User: The target is an anaerobic benzoate catabolism transcriptional regulator from Pasteurellaceae, possibly just one domain of it, and the binder is an antibody Fv.

Target: MSILVPFKKWNKENGVKDKVEINKQVGASIAKYRKALGLSQAKVAEILGLSNDAISRMERGKIGLNVERLCEFATLFQCRVSDLITDSSLQPSDQIYQLDRLLNQLDDMERKKLILLIEKMIEWKN

Starting design: VH: EVQLVQSGAEVKKPGSSVKVSCKASGYTFFFYAISWVRQAPGQGLEWMGEISLIKGTIYYAQKFQGRVTITADESTSTAYMELSSLRSEDTAVYYCARHAEFMIAPLYWGQGTLVTVSS VL: NFMLTQPHSVSESPGKTVTISCTRSSGNILGMQIQWYQQRPGSAPTTVIYRGNNRPSGVPDRFSGSIDSSSNSASLTISGLKTEDEADYYCQSFDPFSDVQVFGGGTKLTVL

Predicted complex (target, then binder):
Amino acid sequence: MSILVPFKKWNKENGVKDKVEINKQVGASIAKYRKALGLSQAKVAEILGLSNDAISRMERGKIGLNVERLCEFATLFQCRVSDLITDSSLQPSDQIYQLDRLLNQLDDMERKKLILLIEKMIEWKN
Amino acid sequence: EVQLVQSGAEVKKPGSSVKVSCKASGYTFFFYAISWVRQAPGQGLEWMGEISLIKGTIYYAQKFQGRVTITADESTSTAYMELSSLRSEDTAVYYCARHAEFMIAPLYWGQGTLVTVSS
Amino acid sequence: NFMLTQPHSVSESPGKTVTISCTRSSGNILGMQIQWYQQRPGSAPTTVIYRGNNRPSGVPDRFSGSIDSSSNSASLTISGLKTEDEADYYCQSFDPFSDVQVFGGGTKLTVL
Repeated sequence: MSILVPFKKWNKENGVKDKVEINKQVGASIAKYRKALGLSQAKVAEILGLSNDAISRMERGKIGLNVERLCEFATLFQCRVSDLITDSSLQPSDQIYQLDRLLNQLDDMERKKLILLIEKMIEWKN
Repeated sequence: EVQLVQSGAEVKKPGSSVKVSCKASGYTFFFYAISWVRQAPGQGLEWMGEISLIKGTIYYAQKFQGRVTITADESTSTAYMELSSLRSEDTAVYYCARHAEFMIAPLYWGQGTLVTVSS
Repeated sequence: NFMLTQPHSVSESPGKTVTISCTRSSGNILGMQIQWYQQRPGSAPTTVIYRGNNRPSGVPDRFSGSIDSSSNSASLTISGLKTEDEADYYCQSFDPFSDVQVFGGGTKLTVL
């Protein structure tokens, strides 16, 4: 069989992300940090001198970002450029940070009781 | 309640090393980065470096590169800063500080550890 | 990389309002997050402003932070000054280009 593997397919099979996937990952990281700081897209657009449409398209991965633009976002979020480029799963969600703060108001016995209640709730759901 | 409790004051001779500990409590140690910041007598705050276990990263300020080692032990919720080849200029109070969520920003500070370097 | 420049000292009377400035030496301060730390004599720093204009638990609302792009500076404003506010104050930010945390030189606040 003559197999002309498309360049995009070959790159996926070898772990290389294409431009569209990278843009979506960066956009998702920008949205995550913006929301964590309580900023609207309109507020970010105002600060960076961009249109609301441009911010929305960046977050949806429709526009690629150059290094200068990434540094502007990293400055706004007080994070590293690497934080915006790396898979956002390496940073806990805002809900995980919220849960951490709540659990640390409890002693060891109270935490054990809460875990049991959560386990029962999960069992009951099914 | 977030707390950072540091090891006690130390007196060191030039050329030796010091290792300061910072025991954290009141939060999940793995989730938050810790910075080390020093203050020489009568001077301002100087960032030395930071560690983030969840990101798997360690950063050092260029001034201290090669002399400072920052580590952490998750099982004891303790961060460490070791400074080698001590000079008299290294006499300072050394602080650890836990960062805020998502940001590279000290939020909660240890009580400080005085390191005195004298012959 | 940039520096954050603060006045060496400021003073003001109890009950009044004081503003402590933090000026970026090069590049634009607009869009930066500026933290503010209070340090009383002989004590560790404590955070009074972080993540824009957030106050940690226990910090009174008479402490606030702002940015002024026209002067390329951030400000810590303390209203209703009390004698207990007498301390050194430091601004801080992070520079993602040079990958360093930058502290201002500190401002000694005297409450007369």

Where does the antibody sit?

Reply: On a mostly helical surface that includes the target loop Q78, C79 and R80. Target Y33, T75, Y97 and D100 lie in the surrounding helices. All structures and binding outcomes here come from computation, not measurement. Numbering is sequential along each chain; antibody residues carry VH or VL, and unlabelled residues are the target's.

User: What does VL F94V do as a first step?

Reply: VL F94, in CDR-L3, rests against Q78, C79 and R80. The change is predicted to impair binding. Valine reaches only Q78, which suggests that the large ring is needed to span this loop.

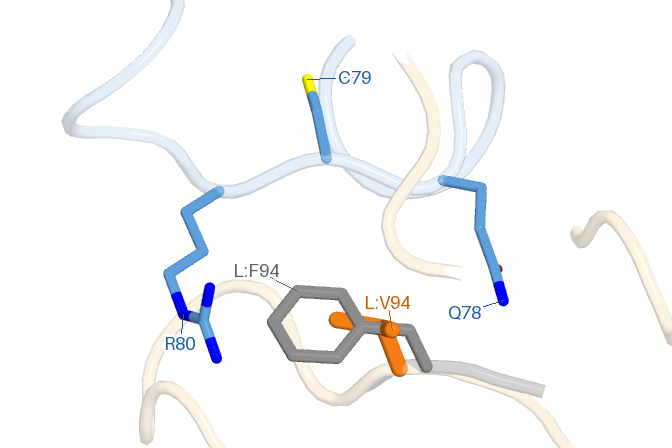
VL F94V beside Q78, C79 and R80, with the old side chain gray, the new one orange and target residues blue. Here and below, any dashes link polar atoms that lie close in one sampled model; the discussion ignores those that don't recur across predictions.

User: What about VH E101D and VH A105L with VL L30F and VL D99L?

Reply: VH E101 lies on Y97 and forms a salt bridge with R101, while VL D99 forms one with R80. VH A105 grazes Q78, and VL L30 grazes I47. The set is predicted to destabilize the complex severely. No reliable pose emerges, so disrupted charge pairs and crowding are only possible causes.

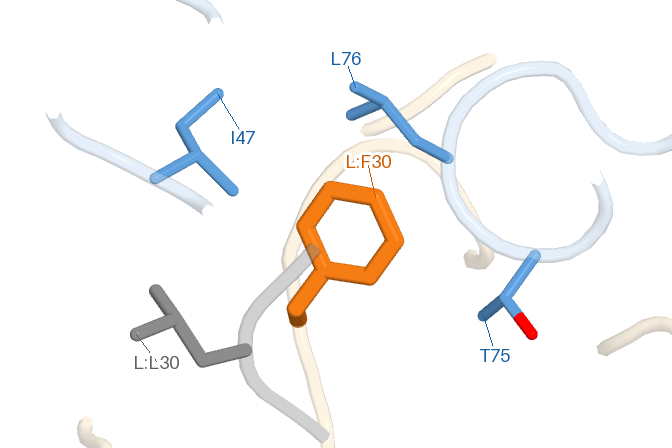
VL L30F, overlaid on the earlier pose, near target I47, T75 and L76.

User: And VH F31K, VH A100G, VH E101D and VL D99N?

Reply: VH F31 in CDR-H1 covers P92, I96 and D100, VH A100 has no lasting contact, and the two acids pair with target arginines. This step is predicted to impair binding. The pose shifts: VH K31 pairs with D94, VH D101 loses steady contact, and VL N99 hydrogen bonds to R80. One new salt bridge probably cannot repay two lost ones and the ring's packing.

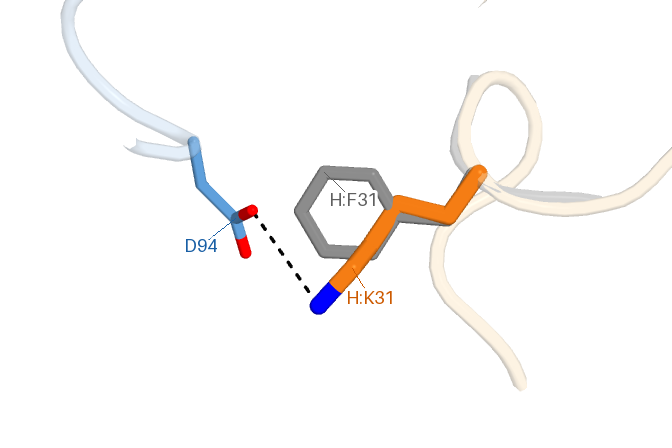
VH F31K near target D94, with the old binder overlaid on the new pose.

User: How do VH F31N, VH M103P, VL L30I and VL P96A fare?

Reply: Besides the VH F31 patch and the light touch of VL L30, these involve VH M103 against Q78 and VL P96 against A74 and T75. They are predicted to impair binding greatly. The antibody cannot be placed with confidence; proline might distort CDR-H3, but no change is isolated.

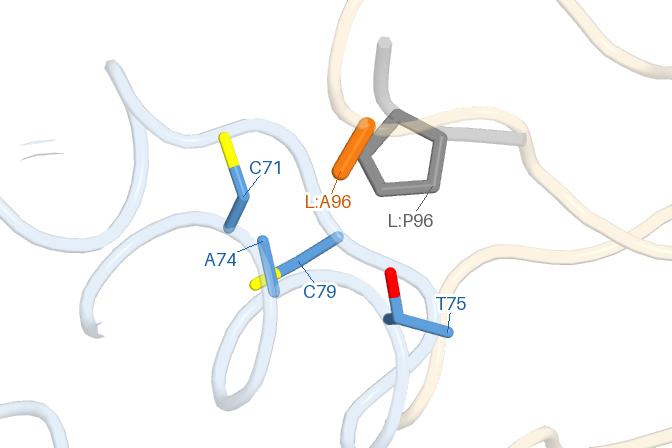
VL P96A with target C71, A74, T75 and C79.

User: What happens with VH Y27Q, VH E50D, VH Y59E and VL P96S?

Reply: VH Y27 skims D100 and N104, VH E50 pairs with R80, VH Y59 leans on R80, and VL P96 meets A74 and T75. The combination is predicted to destabilize the complex. Both new acids pair with R80, and VL S96 hydrogen bonds to the backbone of A74 and C79. However, VL D99 loses its salt bridge and VL S93 its bond to Q78. The acids may simply compete for one arginine.

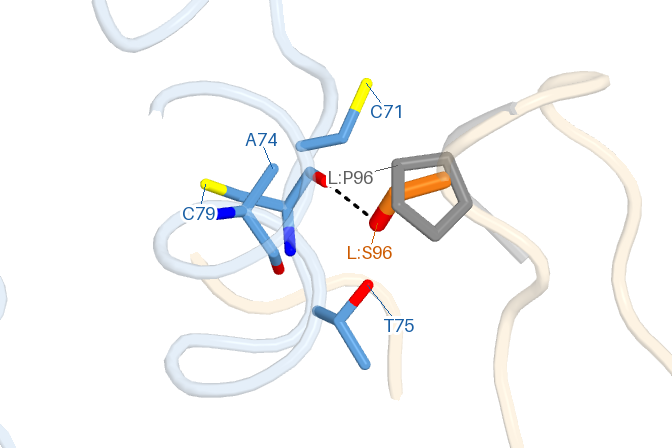
VL P96S with target C71, A74, T75 and C79.

User: And VH A105H alone?

Reply: This CDR-H3 alanine only brushes Q78. Histidine is predicted to impair binding sharply. There is no dependable pose to inspect, but a ring may be too large for the space a methyl group occupies.

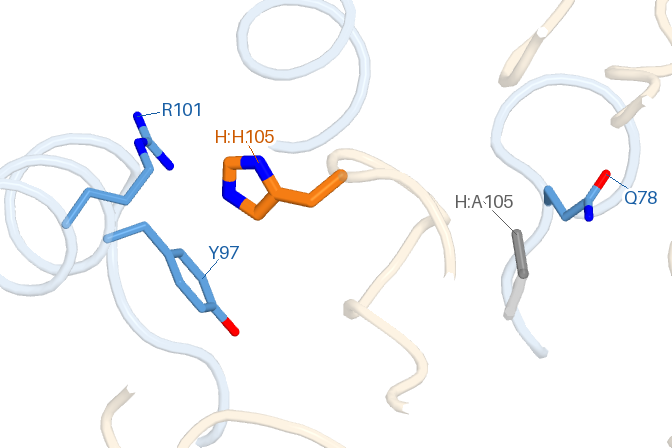
VH A105H, overlaid on the earlier pose, near target Q78, Y97 and R101.

User: What does VH G26N do?

Reply: The glycine, in CDR-H1, scarcely reaches N104. Predicted binding is essentially unchanged, so the starting design remains the best design so far. Asparagine makes equally faint contact, suggesting that this edge position contributes little.

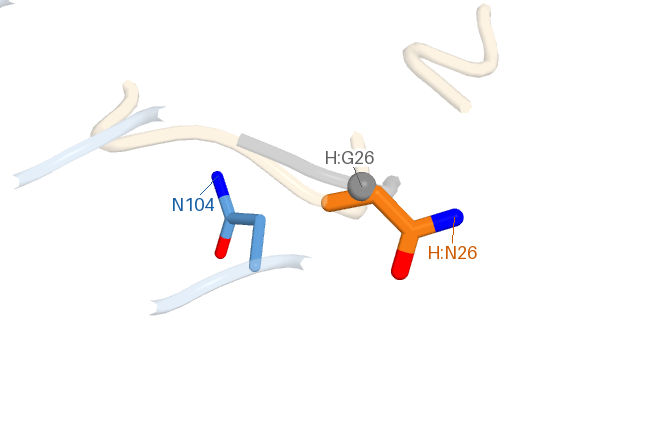
VH G26N near target N104.

User: What about VH I104V?

Reply: VH I104 in CDR-H3 bonds backbone to backbone with Q78 and lies against C79 and R80. Valine is predicted to improve binding and enters the best design so far. Those contacts persist, and although a second hydrogen bond to Q78 goes, the VL F94 backbone gains one. A branched side chain one carbon smaller may let both antibody loops settle around the target loop.

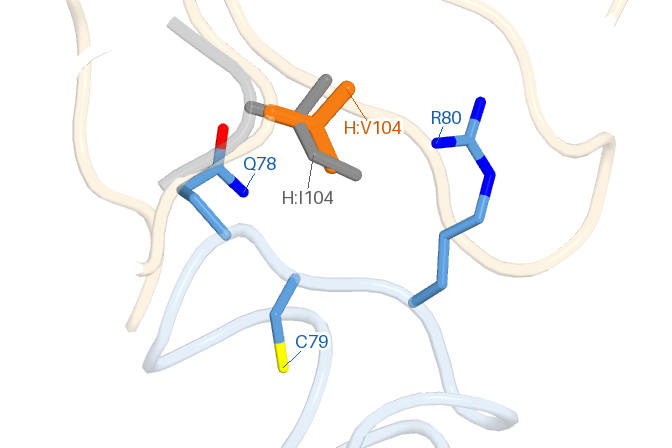
VH I104V against target Q78, C79 and R80.

User: On that background, what does VH F102M do?

Reply: This CDR-H3 ring spans K32, Y33 and A36 as well as Q91, S93, D94 and Y97. Methionine is predicted to destabilize the complex. It gives up Q91, S93 and D94, so reduced coverage is the likely cost in this setting.

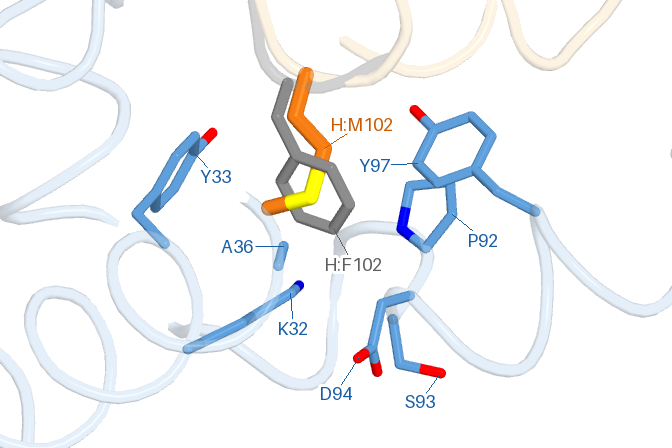
VH F102M among target K32, Y33, A36, D94 and Y97.

User: And VH G26A and VH V104Q with VL R51F and VL F94Q?

Reply: VH G26 borders N104, VL R51 in CDR-L2 touches L37, and VH V104 and VL F94 both grip the Q78 loop. This step is predicted to impair binding severely. It yields no trustworthy pose, though making two nonpolar loop contacts polar is a plausible cause.

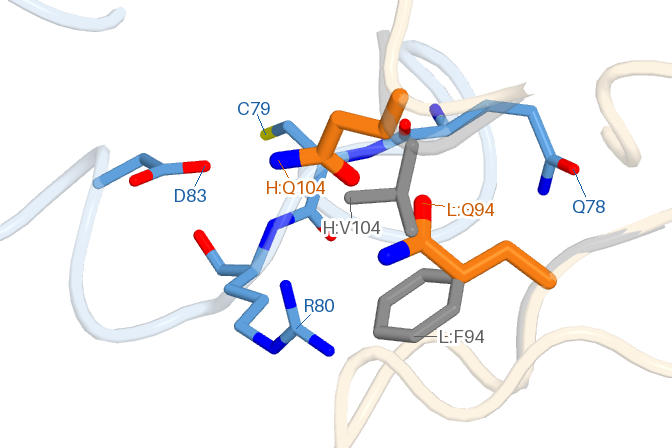
VH V104Q and VL F94Q, overlaid on the earlier pose, near target Q78, C79, R80 and D83.

User: What of VH Y27T, VH Y59F, VH F102W and VL G31L?

Reply: VH Y27 skims D100 and N104, VH Y59 meets R80, VH F102 sits between Y33 and Y97, and VL G31 shares a backbone hydrogen bond with L76. Together the changes are predicted to destabilize the complex greatly. The pose is uncertain; tryptophan, or leucine in place of glycine, might overcrowd the interface.

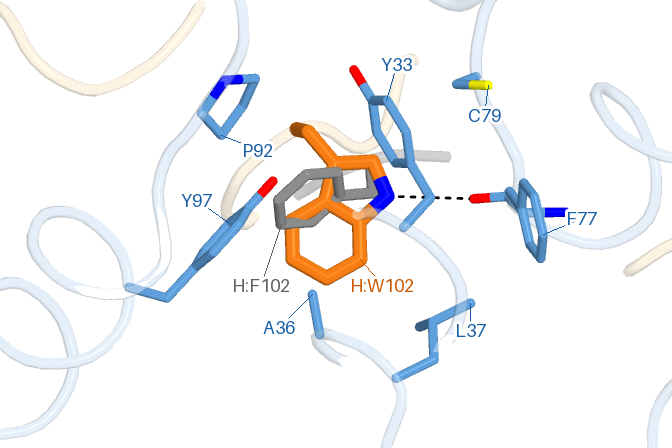
VH F102W among target Y33, A36, L37, F77 and Y97.

User: How does VH A105V fare?

Reply: In the best design so far, this alanine has no stable target contact. Valine is predicted to impair binding markedly. It reaches Q78, while VH F31 loses P92 and VH F102 loses Q91. As with histidine, extra bulk may disturb how CDR-H3 sits.

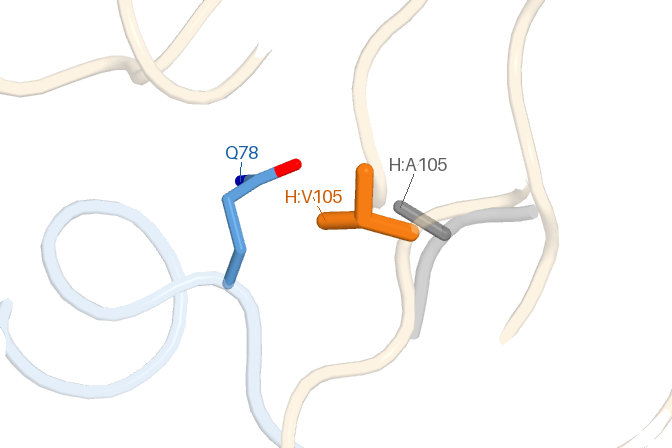
VH A105V beside target Q78.

User: And VH A33G?

Reply: This CDR-H1 alanine also makes no consistent contact. Glycine is predicted to destabilize the complex strongly. It touches nothing steadily either, and Q78 loses VL F94 while gaining a bond to VL Q35. The contacts do not explain so large an effect; perhaps the methyl group supports the antibody's own structure.

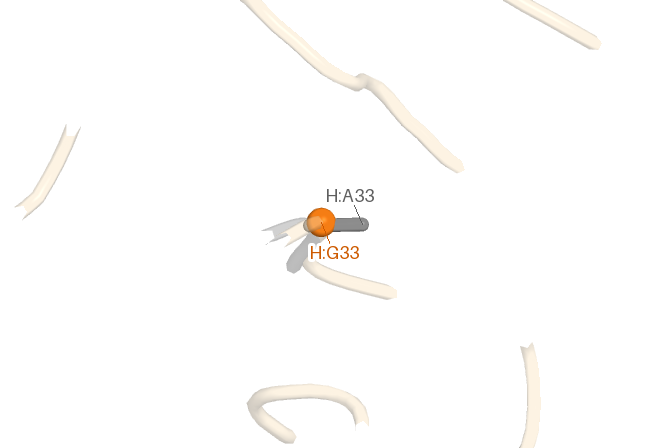
VH A33G, with no target residue near enough to draw.

User: What does VL P96A do by itself?

Reply: The CDR-L3 proline rests on A74 and T75. Alanine is predicted to leave binding about the same and is not kept. It adds contact with C71 and a hydrogen bond from its backbone to T75, plausibly because alanine has the amide hydrogen that proline lacks. Backbone bonds lost at VH T28 and VH F31 may offset this.

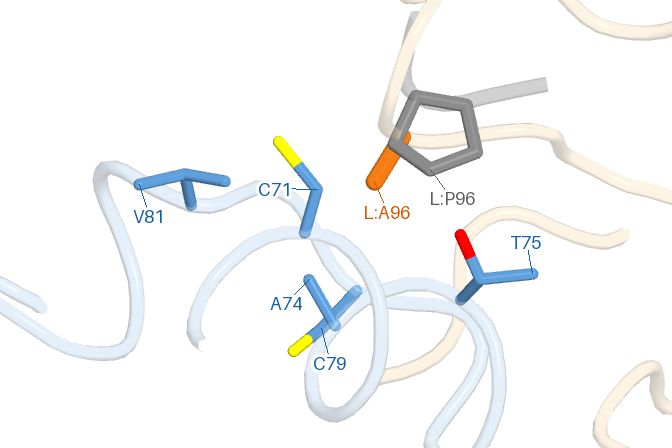
VL P96A with target C71, A74, T75, C79 and V81.

User: What about VH G26N, VH T28H, VH F31K and VL M32S?

Reply: VH G26 borders N104, VH T28 hydrogen bonds twice to D100, VH F31 covers P92, I96, Y97 and D100, and VL M32 touches T75. The set is predicted to impair binding greatly. VH H28 hardly reaches D100 and VH K31 keeps only Y97, although VL S32 bonds to the L76 backbone. A loosened CDR-H1 is the likely reason.

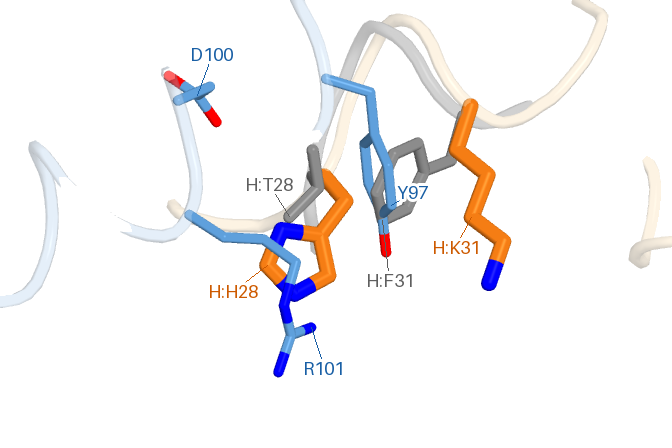
VH F31K and VH T28H near target Y97, D100 and R101, with the old binder overlaid on the new pose.

User: And VH T57S and VH F102M with VL M32L and VL P96A?

Reply: VH T57 in CDR-H2 has no regular contact, VH F102 bridges Y33 and Y97, and both VL residues touch T75. This step is predicted to stabilize the complex, and all four changes join the best design so far. VH M102 contacts K32 and Y33, with a backbone hydrogen bond to Y33, while VH M103 gains Y33 and L37. VH V104 moves its packing from C79 and R80 to Q78. VL L32 only grazes T75, but the VL A96 backbone bonds to it. Since neither VH F102M nor VL P96A helps alone, the changes may cooperate, though the other two are never tested separately.

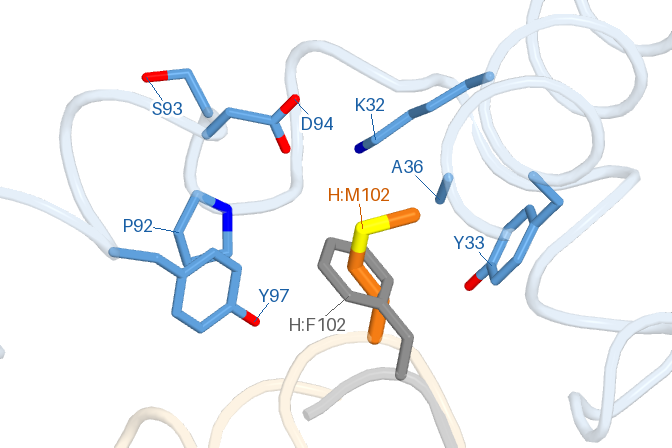
VH F102M among target K32, Y33, A36, D94 and Y97.

User: What does VH A105V do in this setting?

Reply: The alanine's backbone now hydrogen bonds to Q78. Valine is predicted to destabilize the complex severely. That bond disappears, as does the one from VL Q33 to L76, again suggesting too little room for a larger side chain.

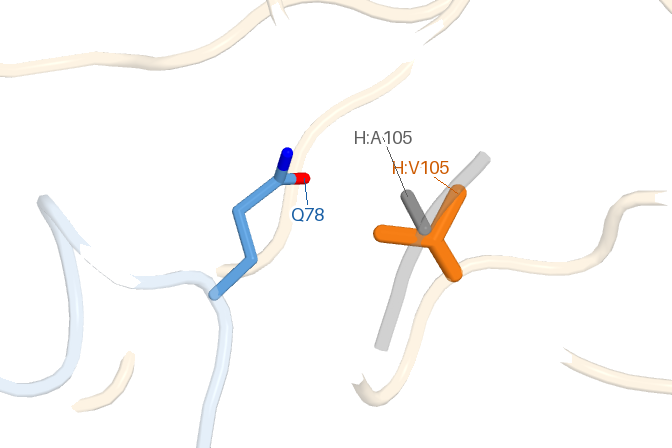
VH A105V near target Q78.

User: Which design comes out best overall?

Reply: The one carrying VH T57S, VH F102M, VH I104V, VL M32L and VL P96A. It is predicted to improve binding greatly over the start, and its interface is modelled with confidence.

Final design: VH: EVQLVQSGAEVKKPGSSVKVSCKASGYTFFFYAISWVRQAPGQGLEWMGEISLIKGSIYYAQKFQGRVTITADESTSTAYMELSSLRSEDTAVYYCARHAEMMVAPLYWGQGTLVTVSS VL: NFMLTQPHSVSESPGKTVTISCTRSSGNILGLQIQWYQQRPGSAPTTVIYRGNNRPSGVPDRFSGSIDSSSNSASLTISGLKTEDEADYYCQSFDAFSDVQVFGGGTKLTVL

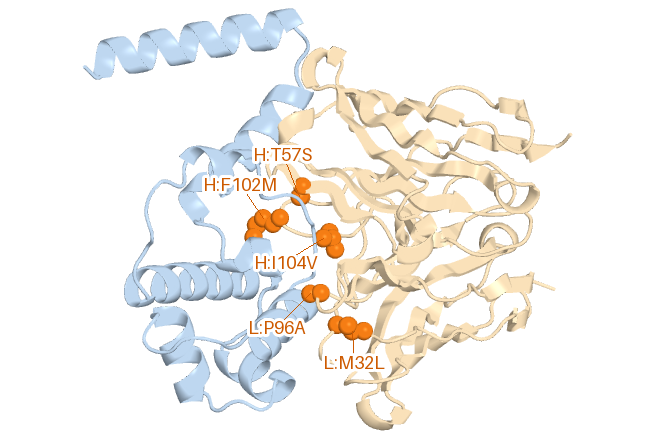
The final complex, with the target pale blue, the binder pale orange and side chains that differ from the start as orange spheres.

User: What does this target want from a binder?

Reply: The predictions favor a close fit around the Q78 loop: an aromatic ring at VL 94, a compact valine at VH 104 and a small alanine at VH 105. They also favor keeping alanine at VH 33, despite its lack of contact.

The preferred design pairs VH E50 and VL D99 with R80, VH K55 with D83, and VH E101 with R101. It keeps VH F31 over P92 and I96, with hydrogen bonds from VH T28 to D100 and VL G31 to L76, though none of these is tested alone. Nonpolar side chains at VH 102 and VH 103 cover Y33, with methionine at VH 102 favored only alongside its companion changes.

The predictions argue against enlarging VH 105 or shrinking VL 94 and, less certainly, against making VH 31 polar or crowding more acids around R80.